# Minibinder design review: a DUF3024 domain-containing protein

Target, a DUF3024 domain-containing protein from Chloroflexota (possibly one domain of it): MNPTEYLIVIKTTIVANPIIASHQITRQRSSDYDAYIRVIASFIDNSRLEIMEYARITVEDDMELTRYSYHWMDSDNNLLIRWDNAEHYPDLPNFPYHLHDGDEKNVVPGEPMNISRVLDLIAERLEK

Starting binder, 64 residues: DDDRFEDFKDFLQRNFPGLNALAVTVTVVITKKKGLSLEKLEELAEIFSGESEEEVRETWRRLA

Folding the sequences together gives this model.
């Protein structure tokens, strides 16, 4: 899979998700070697997700998601959860994977994420 | 299978005549399986209009 196809998979994943009411791609670019995309998605409950992904081609000719941020917020822009892998918390278990739960200062260990996993977690939360 | 699949297929063939056969099938299957709107069906068709059958197959595999 190449960088252009990676962007197509991300866009298709977003469009094909039934809890996303609308979306806007605010930035995208690709080269022979990498891809970058930013999207803001609005959900059926009026919450929003700001998506950022940076992915690079591997030696196996596949794509690796190397940097991401998934910032989920309510209709008033209050943080619900942010999943990211920014290298700001080197002493946290499972570095660099972490999340901010309900408050920017509440940083806890996370797992590697992707857009499909984040959207599944949001869908589960909206069902409650 | 049935009536909604053929209706969406006919719509795509009329409005996106350049879509390849796999792109038509994949677009309709996703739309029906996920209960997507006509607007989202059109967005998927726009995405796939620039892709080969091999590229559409890879996108579908990654969505599964």

The site follows a target helix through E5, I8, V9, K11, T12, T13, V15 and A16. It also takes in loop residues M1, N17, P18 and I20 and strand residues H23 and D62. The binder meets it mainly with helices 3 and 4, joined by the end of helix 2 and nearby loops.

All structures and binding effects described here are computed, and none is measured. Each mutant is built on and compared with the running best, initially the starting binder. Residues belong to the binder unless labelled as the target's.

## The ends of the site: target M1, D62 and P18

F48M+R62W is predicted to weaken binding greatly. In helix 4, R62 lies against target M1 and V9 and forms a salt bridge with target D62. Tryptophan keeps the nonpolar contacts but has no charge to offer the aspartate. In helix 3, position 48 only grazes target T12 with either side chain. The lost salt bridge is the likeliest cause, though F48M could also disturb the binder's own packing.

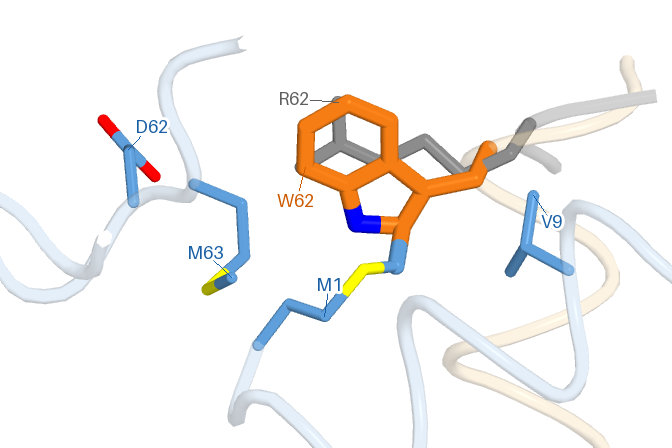
R62W beside target M1, V9, D62 and M63, with the old side chain in gray, the new one in orange and target residues in blue. Throughout, dashed lines are the polar contacts of just the one model drawn; the discussion ignores those that don't recur across predictions.

L36I+E58F gives a large predicted loss. Loop residue L36 rests on target A16 and P18, while E58 in helix 4 only brushes target M1 and E5. The mutant cannot be placed reliably, so its contacts are unknown. Isoleucine branches closer to the backbone than leucine and may fit the loop poorly, but the new phenylalanine could equally be responsible.

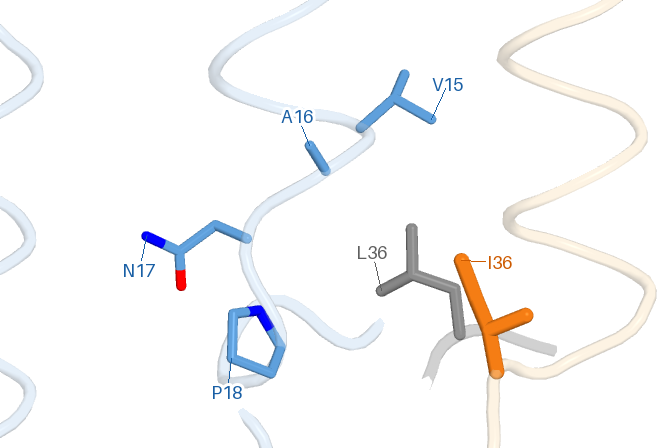
L36I beside target V15, A16, N17 and P18.

K34R+E43Q is predicted to strengthen binding. In helix 2, K34 touches target P18, whereas R34 lies against target A16 and hydrogen-bonds to its backbone. Arginine's reach and multiple donors suit an exposed carbonyl. In helix 3, Q43 keeps the glutamate's contact with target V15 while shedding its charge. Either change may contribute, and both enter the running best.

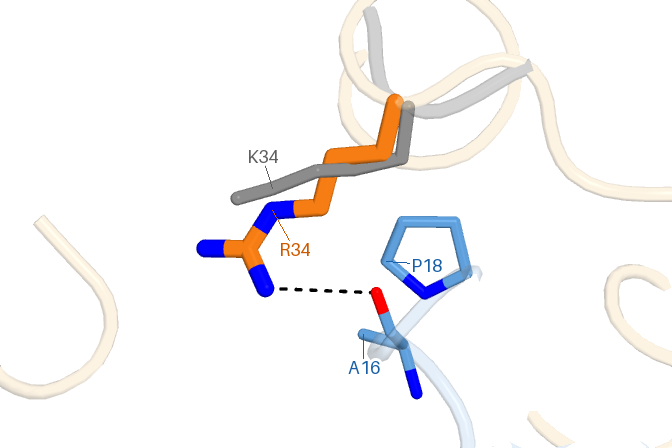
K34R beside target A16 and P18.

R34K+L36I scores far below the running best. The restored lysine loses the hydrogen bond to target A16 and only skims target A16 and P18, while I36 reaches both, as leucine does. The missing bond is a plausible cost, but L36I now appears in two large predicted losses and may matter despite its retained contacts.

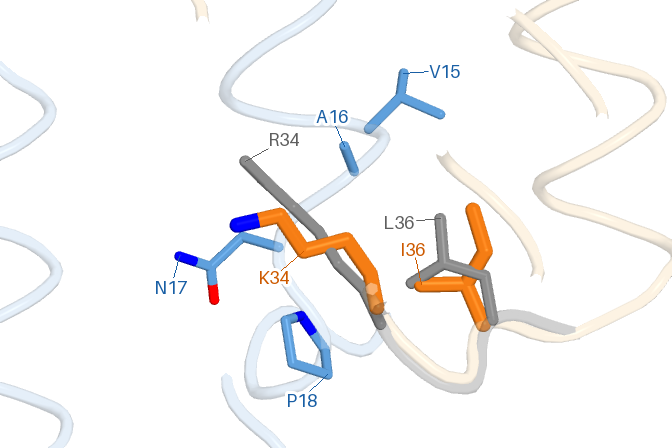
L36I and R34K beside target V15, A16, N17 and P18.

## Along the target helix

With R14E+T59I+L63V, predicted binding is essentially unchanged. Position 14, in helix 1, has no lasting target contact either way. In helix 4, I59 adds target I8 to the threonine's contacts with target V9 and T12, while the shorter V63 keeps target T12 but gives up target T13. I47 also loses target I8. These shifts may offset one another, and the mutant is not kept.

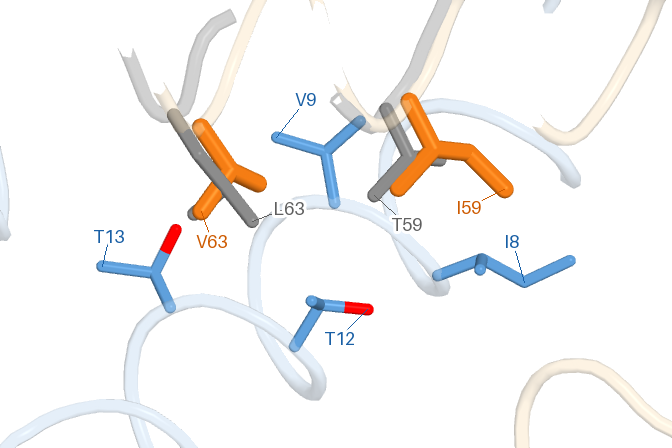
T59I and L63V beside target I8, V9, T12 and T13.

K40R+L44M brings a large predicted loss. In helix 3, K40 touches target V15 and hydrogen-bonds to the backbone of target V15, N17 and I20, where carbonyls at a helix end welcome a positive charge. R40 makes the same contacts. M44 adds target A16 to the leucine's contact with target V15, and E58 gains target M1. The contacts do not explain the loss. Lysine's compact tip may fit better, or flexible methionine may support the interface less well.

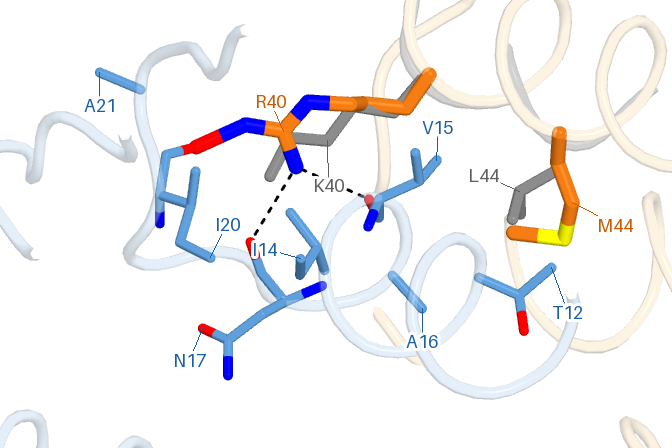
K40R and L44M beside target T12, I14, V15, A16, N17, I20 and A21.

R34V+E58Y+L63H is predicted to diminish binding sharply. V34 still touches target A16, but its side chain cannot hydrogen-bond. Y58 settles against target M1 and V9. H63 keeps the contacts with target T12 and T13 and adds hydrogen bonds to target T13 and the backbone of target V9. Elsewhere, L36 loses target A16 and P18, and I47 loses target I8. The new helix 4 contacts apparently fail to compensate for loosening around target A16.

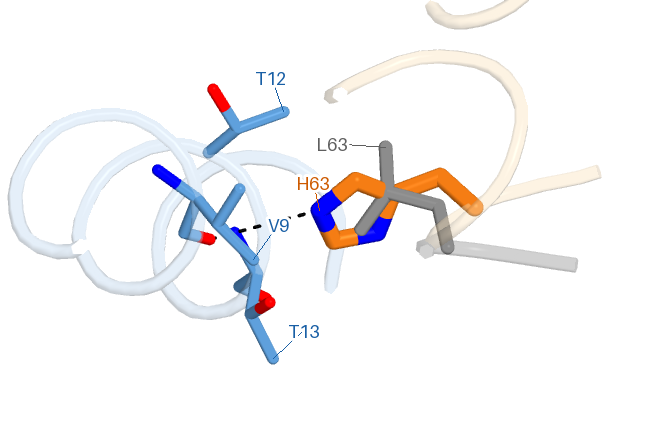
L63H beside target V9, T12 and T13.

E39P+L63V also scores far below the running best. Position 39, in helix 3, stays clear of the target, and V63 here retains both target T12 and T13. W60 gains target T12 and A16, while I47 loses target I8 and V15. Because L63V appeared earlier in a neutral mutant, suspicion falls on proline, whose constrained backbone could shift helix 3.

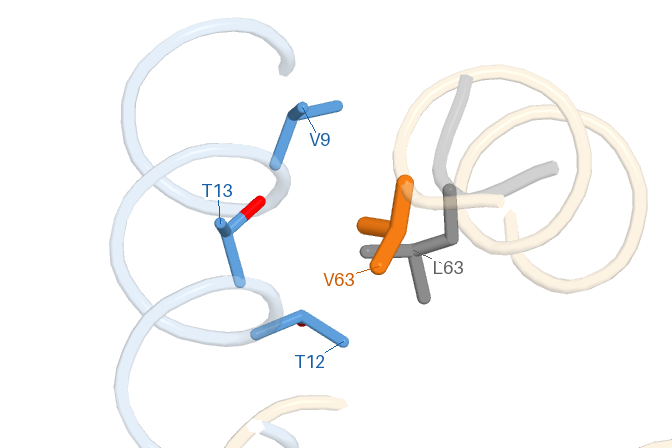
L63V beside target V9, T12 and T13.

For I47E+T59Y, predicted binding is greatly reduced. I47 in helix 3 covers target I8, K11 and V15, and T59 fits against target V9 and T12. No dependable binding mode emerges for the mutant. Glutamate brings charge to a largely nonpolar patch, even with target K11 nearby, and tyrosine may be too bulky for the threonine's place. Either could disrupt the fit.

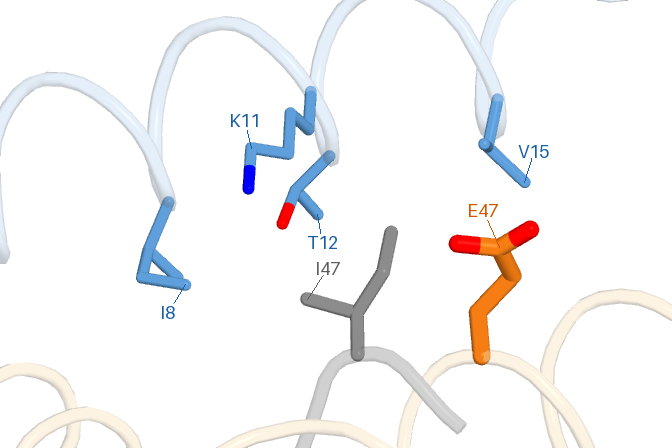
I47E beside target I8, K11, T12 and V15, with the mutant laid onto the earlier design's pose.

T31V+E55Q+L63V produces a predicted gain. In helix 4, E55 sits against target E5, bringing like charges together, whereas neutral Q55 hydrogen-bonds to it. V63 keeps target T12 and loses target T13, and position 31 in helix 2 makes no persistent target contact before or after. Replacing repulsion with a hydrogen bond is the clearest explanation, although it is not isolated. All three mutations join the running best.

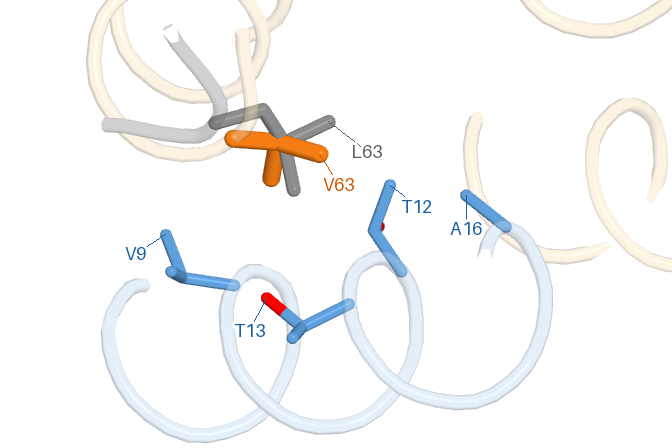
L63V beside target V9, T12, T13 and A16.

## Target backbone groups and the I8 patch

R34V+Q43I+E51W is predicted to weaken binding severely. It replaces the arginine bonded to target A16, the glutamine against target V15 and the loop glutamate against target I8. The modelled complex is too uncertain to show new contacts. R34V again removes a hydrogen-bond donor, but the branched isoleucine or large tryptophan could also fit badly.

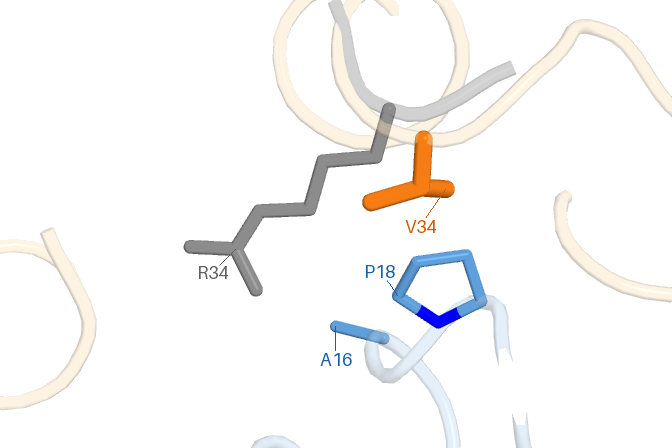
R34V beside target A16 and P18, with the mutant laid onto the earlier design's pose.

K40Q+L44F+Q55G results in a large predicted loss. Glutamine lacks the charge and reach that K40 brings to the backbone of target V15, N17 and I20. Phenylalanine may crowd the space L44 occupies against target T12 and V15. Glycine cannot reproduce Q55's bond to target E5 and tends to destabilize helices. With no trustworthy arrangement for the complex, these possible costs cannot be separated.

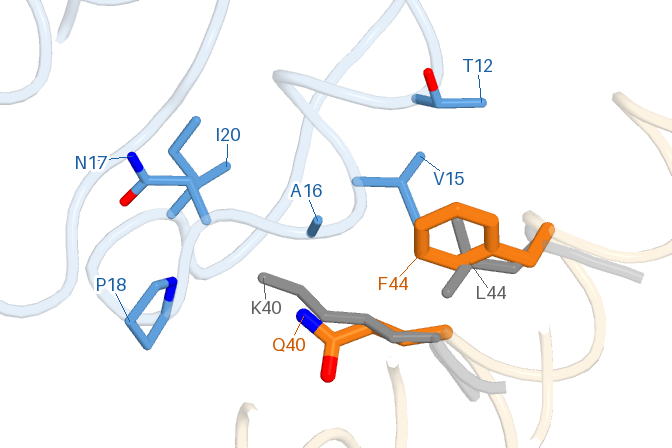
K40Q and L44F beside target T12, V15, A16, N17, P18 and I20.

F16Y+E51L is predicted to boost binding. L51 touches target I8 as E51 does, but offers it a fully nonpolar partner, and F48 gains contact with target T12. Loop position 16 remains away from the target. A better hydrophobic match at position 51 is the natural inference, though Y16 could act through the fold. Both mutations are carried forward.

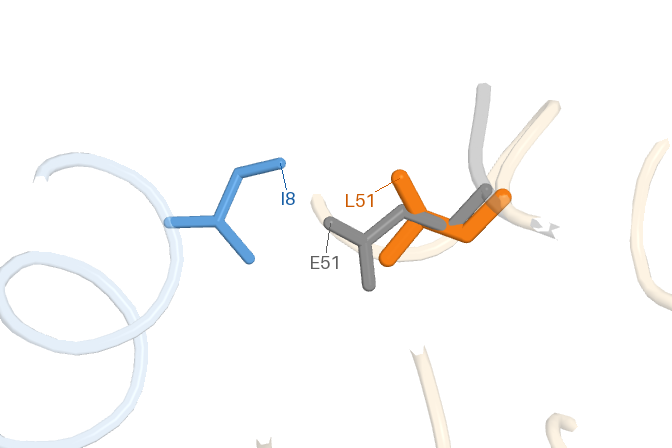
E51L beside target I8.

## Side-chain shape around target T12 and A16

I47L+T59I leaves predicted binding about the same. L47 keeps target K11 and trades target V15 for target T12. I59 again adds target I8 to target V9 and T12. Both positions seem to tolerate these modest aliphatic changes, and the running best stands.

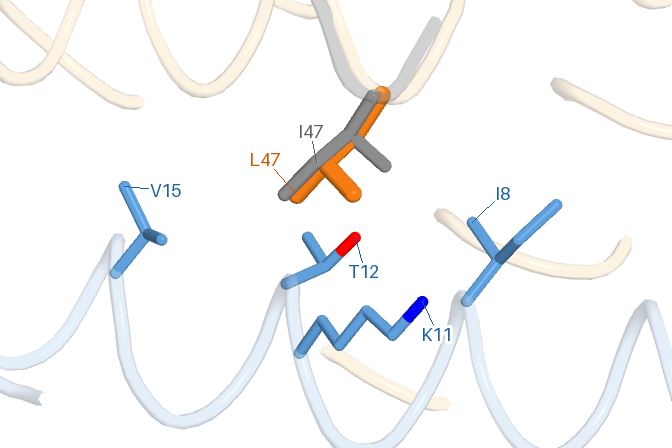
I47L beside target I8, K11, T12 and V15.

I30L+L41M scores level with the running best and is not retained. In helix 2, L30 makes firmer contact with target A16 than I30, while position 41 in helix 3 stays off the target. This extra contact at the edge appears to add little.

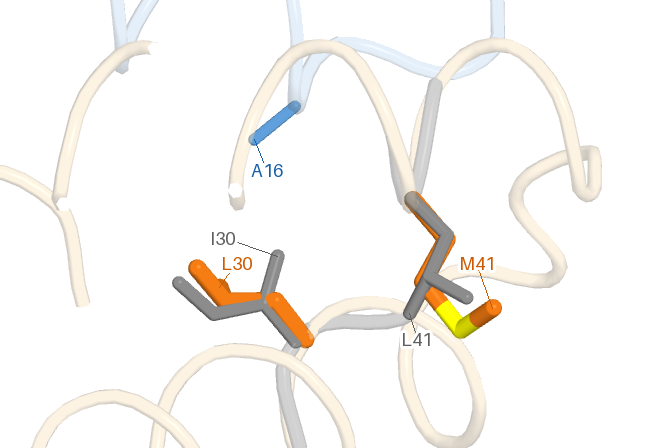
I30L and L41M beside target A16.

With I30L+I47L, predicted binding is again effectively unchanged. L30 reaches target A16, L47 shifts from target V15 to target T12, and Q55 nestles against target E5. Meanwhile, R34 loses its nonpolar contact with target A16, and L44 loses target T12. The leucines seem to take over contacts from their neighbours, and neither is kept.

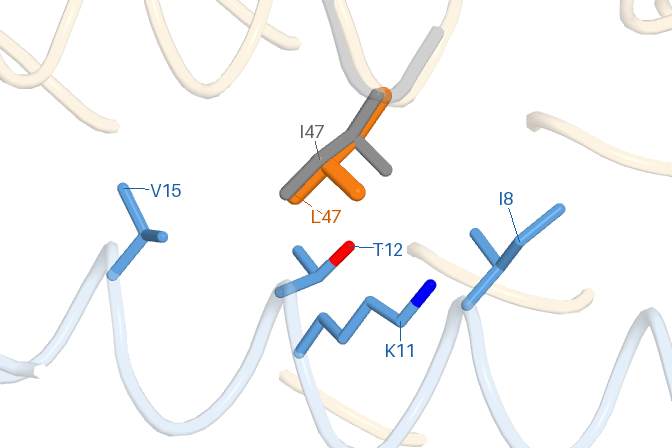
I47L beside target I8, K11, T12 and V15.

I47V+V63A is predicted to diminish binding. V47 keeps target K11 but loses target V15 without picking up target T12 as leucine does. A63 still touches target T12, and T59 gains target I8. Shrinking both side chains probably leaves the interface less well filled, and the running best is retained.

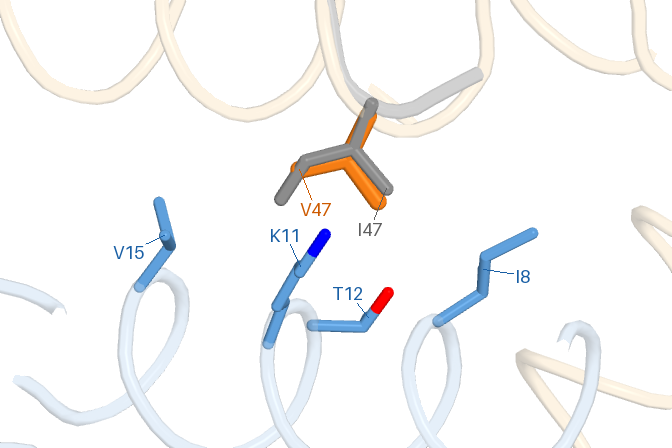
I47V beside target I8, K11, T12 and V15.

## The whole interface

The best design overall carries F16Y+T31V+K34R+E43Q+E51L+E55Q+L63V. It has a confidently modelled interface and a large predicted gain over the start.

Final binder: DDDRFEDFKDFLQRNYPGLNALAVTVTVVIVKKRGLSLEKLEQLAEIFSGLSEEQVRETWRRVA

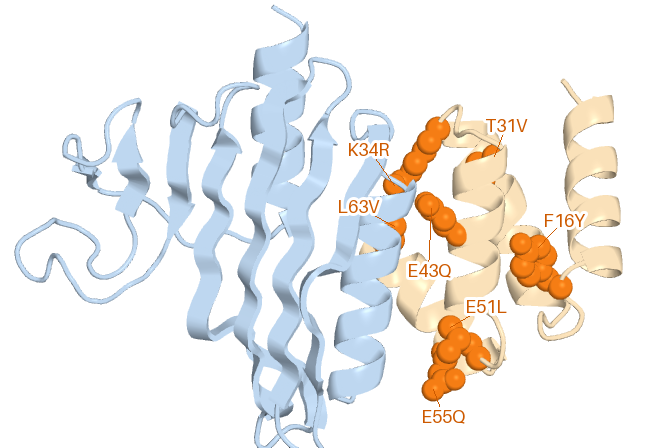
The final complex, with the target in pale blue, the binder in pale orange and side chains that differ from the start as orange spheres.

The predictions favor a nonpolar strip along the target helix, bordered by polar anchors. Because mutations come in groups, each positional preference is an inference. The favored anchors are K40 for the backbone of target V15, N17 and I20, R34 for the backbone of target A16, R62 for target D62, and neutral Q55 for target E5.

The strip favors medium-sized aliphatic residues: L36 on target A16 and P18, L44 on target T12 and V15, isoleucine or leucine at 47 beside target K11, and L51 on target I8. Position 59 accepts threonine or isoleucine against target V9 and T12, and position 63 accepts valine or leucine against target T12. Q43 and F48 fill in beside target V15 and T12, respectively.

The predictions argue against negative charge near target E5 or at 47, replacing the anchors, proline at 39, isoleucine at 36, and shrinking 47 and 63 together. Large aromatics introduced at 44, 51, 58, 59 or 62 appear only in mutants with large predicted losses. Added contacts alone are a poor guide, and the predictions favor matching charge and shape while keeping the anchors in place.